Q: What chemical problem does this site pose?

A: The target, a bacterial DUF4258 domain-containing protein, mixes greasy helical side chains with charged groups and exposed backbone. A nanobody has to cover the former while leaving the latter with partners or water.

Q: The target sequence is: MSDKAEPLHTIRALIEQKRYRIRIHAVQHMIKEGFTEDDIVSVMQSGRILENYHEEARCLILGYVTTAASSPTPLHVLCDHSNKDAVDIVTPYIPQKPWWRTETKRGRIQ

The starting nanobody is: QVQLQESGGGLVQAGGSLRLSCAASGRTDSIYALGWFRQAPGKEREFVATVIIEDNNLVYADFVKGRFTLSRDNAKNMVYLQMNSLKPEDTAVYYCGALRITNDTWFRGLKWYWGQGTQVTVSS

A model of the two together, with the target as the first chain:
């Protein structure tokens, strides 16, 4: 049971306690792509793990955010949960071609 | 806690140039990024250009690269936007924006502060 527990439960508990850091690279994406810290938090709270990188204690979370244009926009958030006291927001971004064919499917085979 | 004052807007013919200025005052030591956004009537505010203060890294929106140049005067806490080859589509209120970090311990609580804006109107 516990061996199959996803890190998302722990990550969300930290997010609710405001125990997260936004790395500098994440801020650059926020500026260029027009989403906010609140958008990132929303994805962390209500999104789902799209990819789980066990060896690095990182995961890619997918959620959808609403801009003033009213269309839901997919947002990916790469986070690092290796620190038990806080989650790091490493790289949030709006998934785009050619790297992503859709918000759930990569454009290249791993 | 940071005040931003824009100037330099106006009316210009297509193909013309304008230079916008922004003076930052107050808690300027906590500013992470300083730059320009714009908002046309009925549209969202959109990113134009910023400088990341820590490493003096200039970041431009794709639509303005090559036409607009951001520059900075560190001694005076000023940023400038030189806008060349202006198009009617550039018509908007241009806002100076400063991104502050309000919680240094956790590097979060990122908040934008805005000036009152300066109107740029490009006629065809």
């Amino acid at each position: 049971m516990s061996d199959k527990a996803e890190p998302l439960h722990t990550i969300r508990a930290l997010i609710e306690q405001k125990r997260y850091r936004i790395r500098i690279h994440a801020v650059q994406h926020m500026i260029k792509e027009g989403f906010t810290e609140d958008d990132i938090v929303s994805v962390m709270q209500s999104g789902r793990i799209l990819e789980n990188y066990h060896e690095e204690a990182r995961c890619l979370i997918l959620g959808y955010v609403t801009t003033a244009a009213s269309s839901p926009t997919p947002l990916h958030v790469l986070c690092d949960h290796s620190n038990k006291d806080a989650v790091d927001i490493v790289t949030p971004y709006i998934p785009q071609k050619p790297w992503w064919r859709t918000e759930t499917k990569r454009g290249r085979i791993q | 806690q940071v005040q931003l004052q824009e100037s330099g807007g106006g009316l210009v013919q297509a193909g013309g140039s304008l230079r916008l200025s922004c003076a930052a005052s107050g808690r300027t030591d906590s500013i992470y990024a300083l730059g320009w956004f714009r908002q046309a009537p009925g549209k969202e505010r959109e990113f134009v250009a910023t400088v990341i203060i820590e490493d003096n890294n200039l970041v431009y929106a794709d639509f303005v690269k090559g036409r607009f140049t951001l520059s900075r005067d560190n001694a005076k806490n000023m940023v400038y936007l030189q806008m060349n080859s202006l198009k009617p589509e550039d018509t908007a209120v241009y806002y100076c924006g400063a991104l502050r970090i309000t919680n240094d311990t956790w590097f979060r609580g990122l908040k934008w502060y805005w000036g009152q804006g300066t109107q740029v109107t490009v006629s065809s």

What kind of evidence do we have?

A: All structures and binding effects here are computed predictions, not measurements. Numbering is sequential along each chain, not by antibody convention. Every swap is in the nanobody, and each variant is compared with the baseline, the best design so far.

Q: What does Y32V do in CDR1?

A: It is predicted to bind far better and becomes the baseline. The tyrosine lay against target V27, while valine makes no steady contact. Binder N57 gains a hydrogen bond to target Q28 and binder D62 a salt bridge to target K32, though binder L99 leaves target I31. Removing the ring may let the nanobody settle differently.

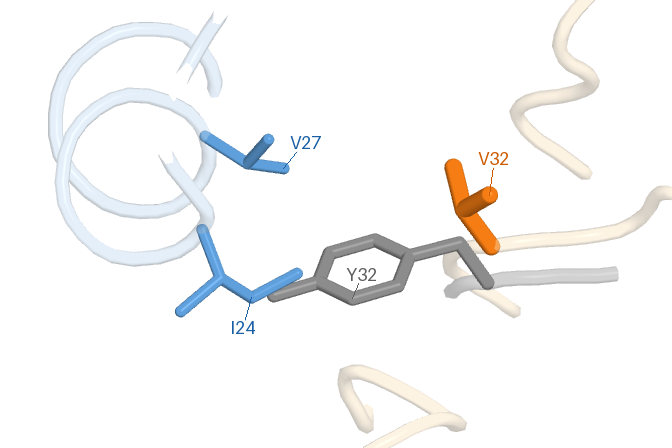
Y32V near target I24 and V27, with the old side chain gray, the new one orange and target residues blue. The close-ups each come from a single predicted structure, whose polar contacts are dashed; a bond that most other predictions lack is treated as absent in the text.

Q: And D55N in CDR2?

A: Predicted affinity is about the same, so the baseline stays. Neither side chain holds a steady contact, which may be why the charge matters little.

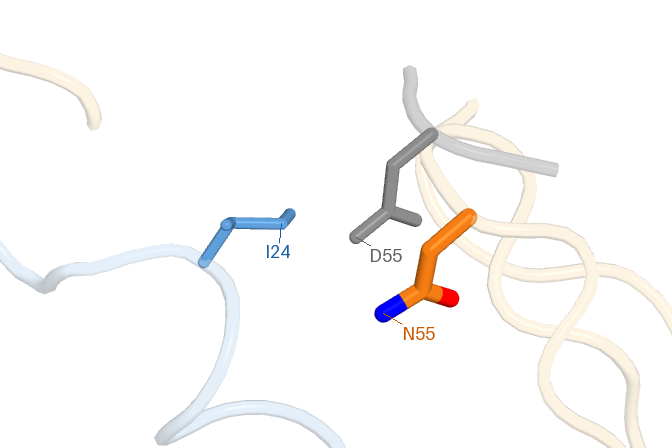
D55N with target I24.

Q: What about R108L in CDR3?

A: Predicted affinity is far lower, and no reliable binding arrangement emerges. Arginine rests against target K18 and Y20 and hydrogen-bonds to the K18 backbone. Leucine's side chain cannot donate that bond, a likely reason for the drop.

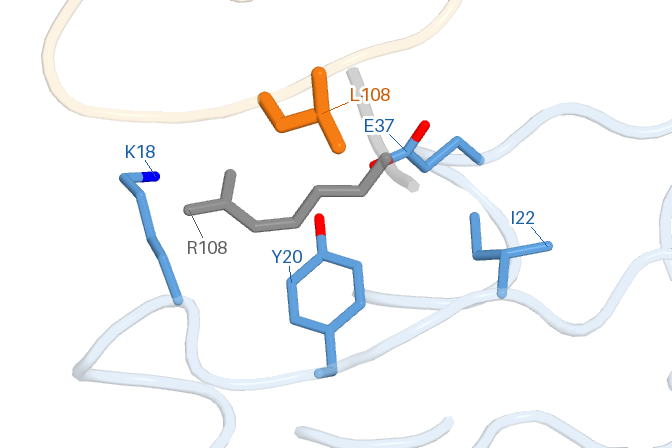
R108L laid onto the earlier design's pose, with target K18, Y20, I22 and E37.

Q: How does D104P+T105E+F107L fare in the same loop?

A: It is predicted to bind better, and all three swaps enter the baseline. Positions 104 and 105 make no steady contact before or after. L107 keeps the backbone hydrogen bond to target I22 but gives up phenylalanine's packing on target I22, I24 and V27. Proline might stiffen the loop, but the contacts don't explain the gain.

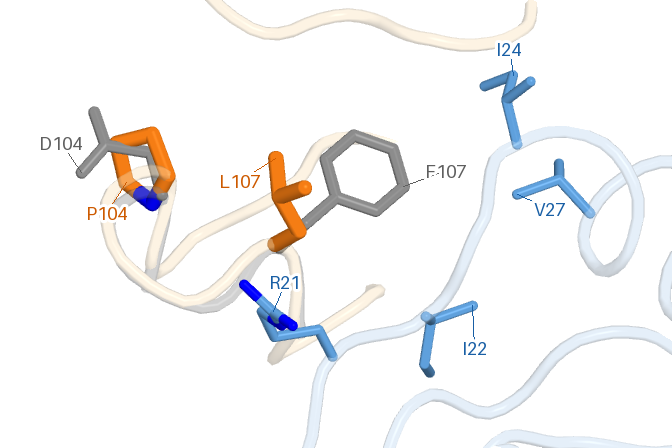
F107L and D104P with target R21, I22, I24 and V27.

Q: Take I52F+I53W+W106T.

A: This variant is predicted to bind far worse. In CDR2, F52 adds target V27 and I31 to isoleucine's contacts with I24 and Q28, position 53 stays unengaged, and N57 loses its bond to target Q28. In CDR3, T106 keeps target R21, drops R19 and A86, and gains a backbone bond to I22. The new rings may crowd CDR2, but no swap can be singled out.

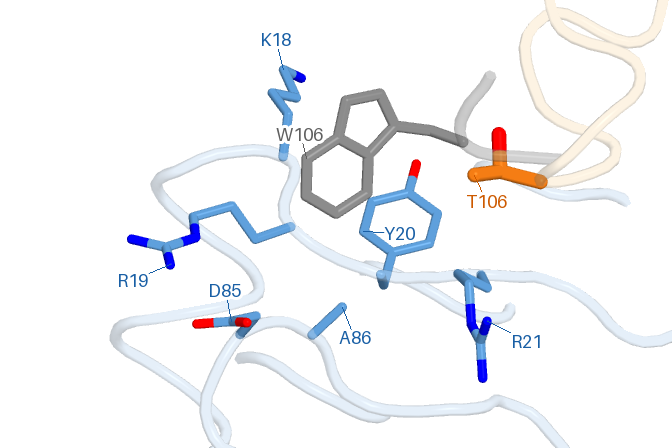
W106T with target R19, R21 and A86.

Q: What happens with N57V+R108S+G109N?

A: Predicted affinity is lower. Valine cannot keep asparagine's hydrogen bond to target Q28 and only grazes it. S108 still meets target Y20 but no longer reaches K18, while N109 preserves the backbone bond to target E37. The lost polar links plausibly account for the decline.

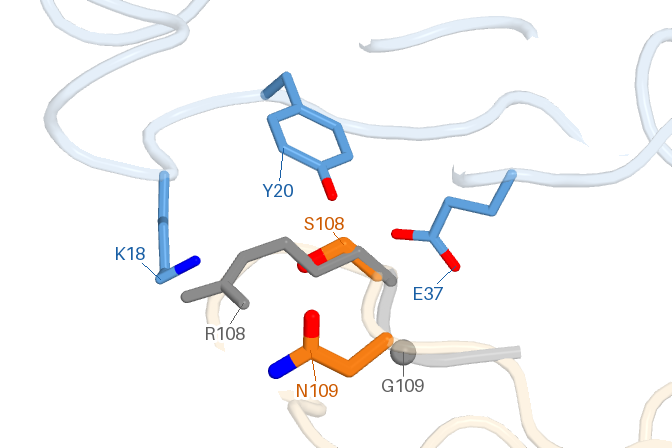
R108S and G109N with target K18, Y20 and E37.

Q: And V32Y+L99F+L107V?

A: It is predicted to bind far worse, with no trustworthy model of the complex. It reverses the earlier gain at 32, enlarges L99, which in this baseline touches target I31, and shortens L107 beside target I22. The returning tyrosine is a suspect, though the others may contribute.

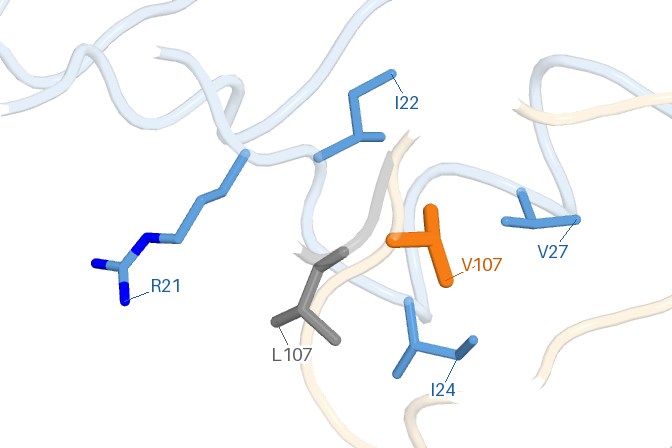
L107V with target R21, I22, I24 and V27.

Q: What comes of L99N+R108P+W112M?

A: Predicted affinity is far lower, and the nanobody's placement is uncertain. L99 and W112 both cover target I31; asparagine is polar and methionine offers less surface. Proline also removes the arginine that bonds to the target's K18 backbone.

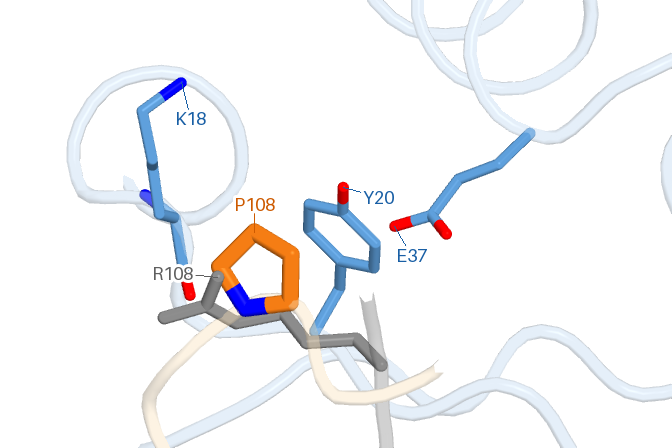
R108P with target K18, Y20 and E37.

Q: What does I52M do alone?

A: It is predicted to bind about as well, and the baseline stands. Flexible methionine keeps target Q28 and trades I24 for V27 and I31, while binder N57 loses its bond to Q28. These changes may cancel out.

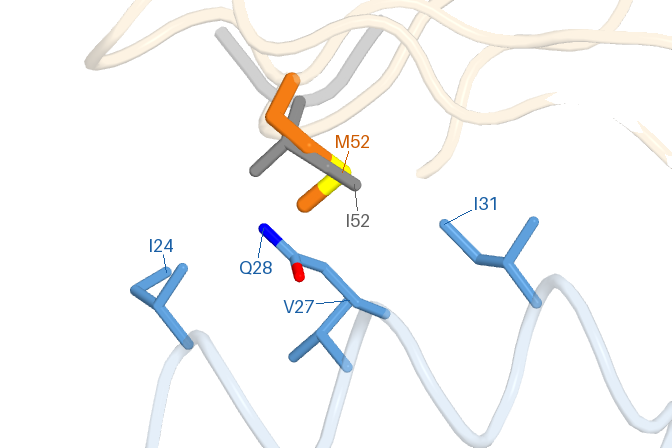
I52M with target I24, V27, Q28 and I31.

Q: How about W106Y+G109S+L110F?

A: Predicted affinity is far lower. Y106 keeps target R21 and A86 but loses R19, and F110 shifts from target M30 to V27 while retaining I22. The backbone bonds from 109 and 110 to target E37 survive, but binder N57, L107 and R108 lose their bonds to target Q28, I22 and K18. Added bulk may push the loop out of position.

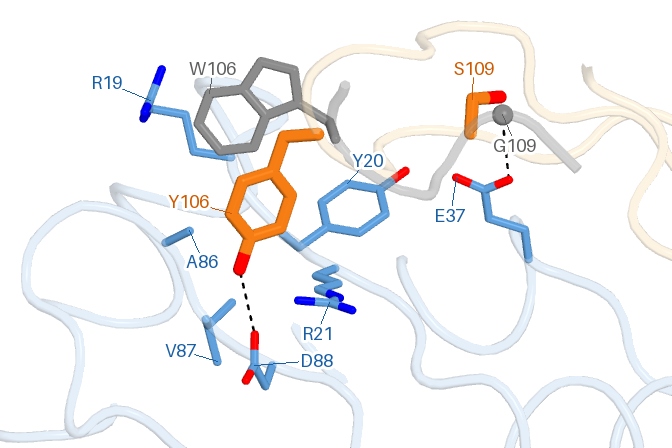
W106Y and G109S with target R19, R21, E37 and A86.

Q: And L107P+R108Y+L110M?

A: It is predicted to bind far worse. Proline, which has no backbone NH, loses the bond to target I22 and sits against K18 and Y20. Y108 makes only glancing contacts, without the K18 bond. M110 trades target M30 for V27, and binder V59 picks up target Q28. New packing seems a poor substitute for those hydrogen bonds.

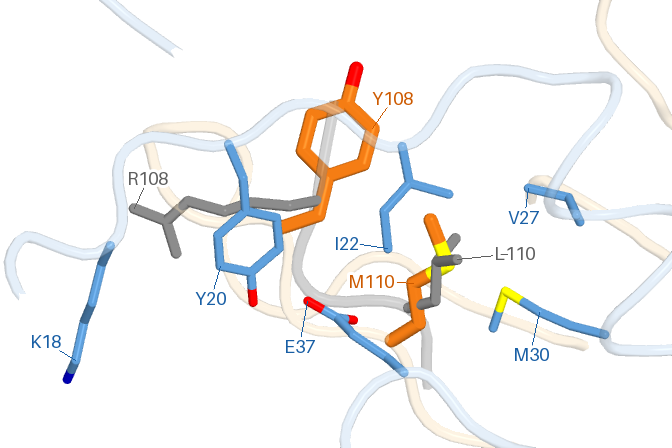
L110M and R108Y with target K18, Y20, I22, V27, M30 and E37.

Q: Where does T102P+N103D+W106Y land?

A: Predicted affinity is essentially unchanged, so it is not carried forward. Positions 102 and 103 stay out of steady contact. Y106 only brushes target Y20 and R21, but binder L107 now leans on R21, perhaps making up for the missing tryptophan.

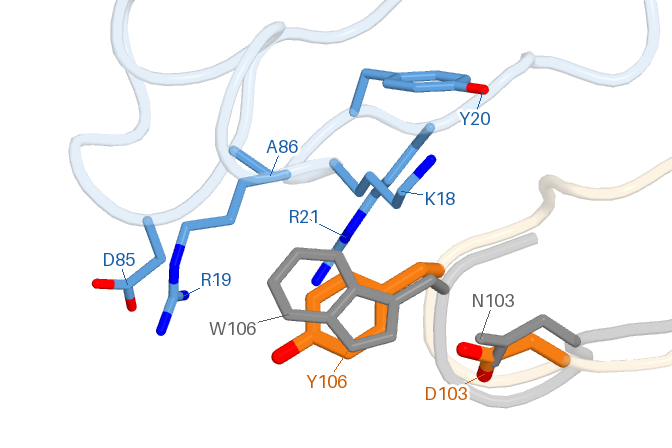
W106Y and N103D with target R19, Y20, R21 and A86.

Q: What about R108K+G109A+L110E?

A: It is predicted to bind far worse, with no dependable structure to inspect. Lysine keeps the charge but lacks arginine's reach toward the target's K18 backbone, and alanine restricts the backbone that meets target E37. Glutamate puts a negative charge where leucine covered target I22 and M30, close to acidic E37. Any of these could hurt.

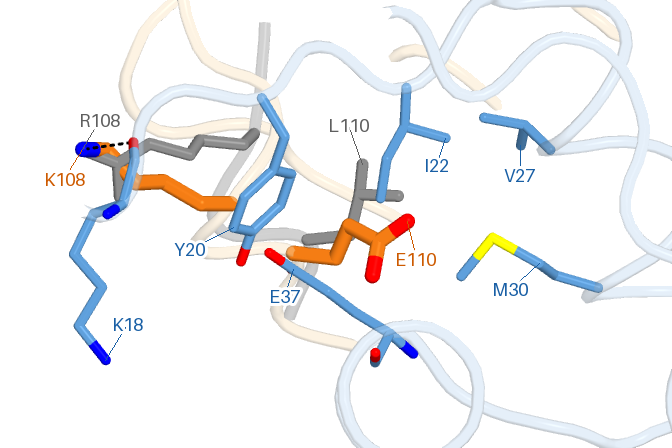
L110E and R108K with target K18, I22, M30 and E37.

Q: And W106T by itself?

A: Predicted affinity is lower. Tryptophan spreads across target R19, R21 and A86, whereas threonine just skims Y20 and R21. In this setting, nothing appears to compensate for the lost surface.

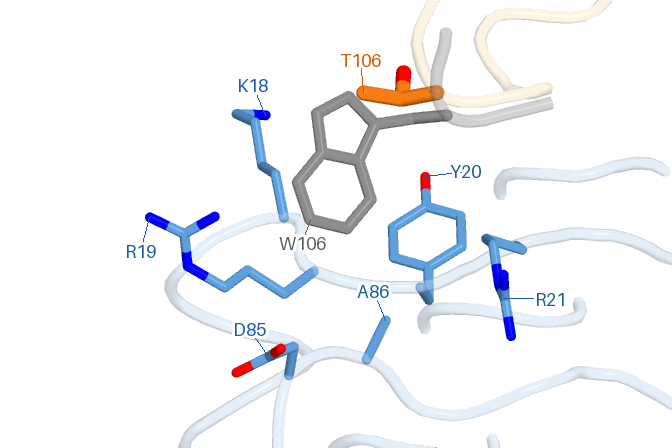
W106T with target R19, Y20, R21 and A86.

Q: What is the effect of A33V+T50S+I52P?

A: The variant is predicted to bind far worse. V33 in CDR1 closes on target I31, while S50 in CDR2, lacking threonine's methyl, nearly lets go of it. P52 keeps target I24 and Q28, and binder N57 and V59 make new contacts with Q28. These contacts don't explain so large a drop; proline may strain CDR2.

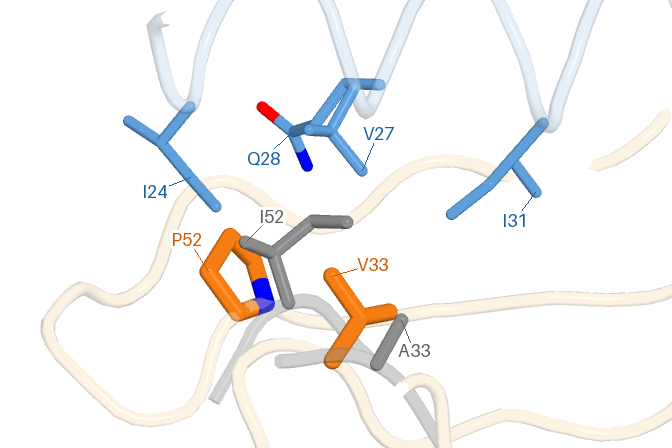
I52P and A33V with target I24, V27, Q28 and I31.

Q: How does I52M+I101S+W106T fare?

A: It is predicted to bind better and becomes the baseline. M52 spans target I24, V27, Q28 and I31, and binder V59 gains Q28. S101, like the isoleucine before it, has no steady contact. T106 touches target R21 and takes over the backbone bond to I22 from L107. That leucine now nestles against target I22 and I24, while binder L110 leaves I22. Since I52M alone is neutral and W106T alone unfavorable, the gain may come from I101S or from the combination.

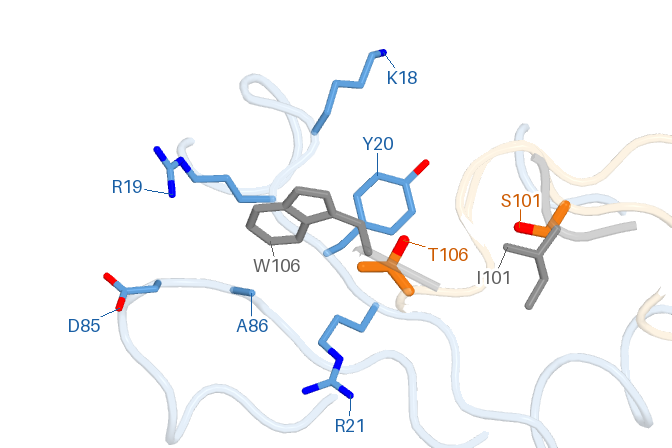
W106T and I101S with target R19, Y20, R21 and A86.

Q: And D55N+R108L+L110Y?

A: Predicted affinity is far lower. N55 hardly meets target I24. L108 stays against target Y20 but loses arginine's bonds to the K18 and Y20 backbone. Y110 leaves target M30 for I22 and V27, bonding to the I22 backbone, and the backbone pairing with I22 reverts from binder T106 to L107. The result fits the earlier cost of R108L alone.

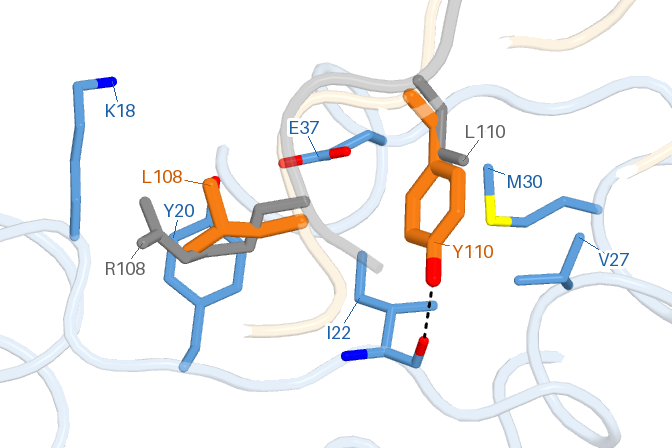
L110Y and R108L with target K18, Y20, I22, V27 and M30.

Q: What does R108K+G109N+L110G do?

A: It is predicted to bind far worse. All three positions lose steady contact, giving up target K18, Y20, M30 and E37. Binder E105 forms a backbone bond to target I24 as T106 loses its own to I22, suggesting that the loop slips without its anchors.

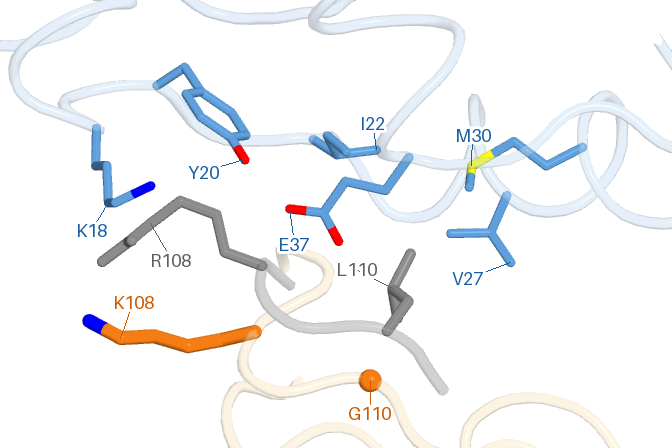
R108K and L110G with target K18, Y20, M30 and E37.

Q: Which design is best overall?

A: Y32V+I52M+I101S+D104P+T105E+F107L+W106T, which has a confidently modelled interface and is predicted to bind far better than the start.

Its sequence is: QVQLQESGGGLVQAGGSLRLSCAASGRTDSIVALGWFRQAPGKEREFVATVMIEDNNLVYADFVKGRFTLSRDNAKNMVYLQMNSLKPEDTAVYYCGALRSTNPETLRGLKWYWGQGTQVTVSS

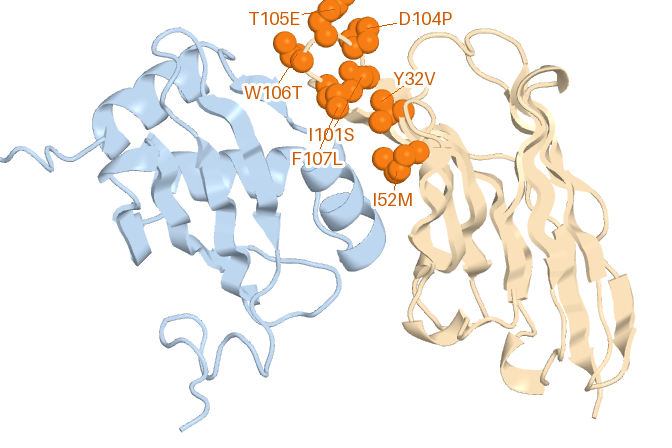
The final complex, with the target pale blue, the binder pale orange and side chains that differ from the start as orange spheres.

Q: So what does this target want from a binder?

A: The predictions favor a CDR3 that satisfies exposed backbone. Binder R108 bonds to the backbone of target K18 and Y20, and position 106 or 107 pairs with target I22. The backbone of G109 and L110 meets target E37, with the leucine covering M30.

They also favor nonpolar cover for the helix: binder F47, T50, L99 and W112 around target I31, with M52 and L107 near target I24. Binder D62 supplies an acidic partner for target K32, and position 32 does better with valine than tyrosine.

Avoid replacing R108, since every variant that does so has lower predicted affinity. The same holds for G109 and L110, though those change only alongside other swaps. Treat extra bulk in CDR2 cautiously, and judge a small residue at 106 together with the swaps that accompany it.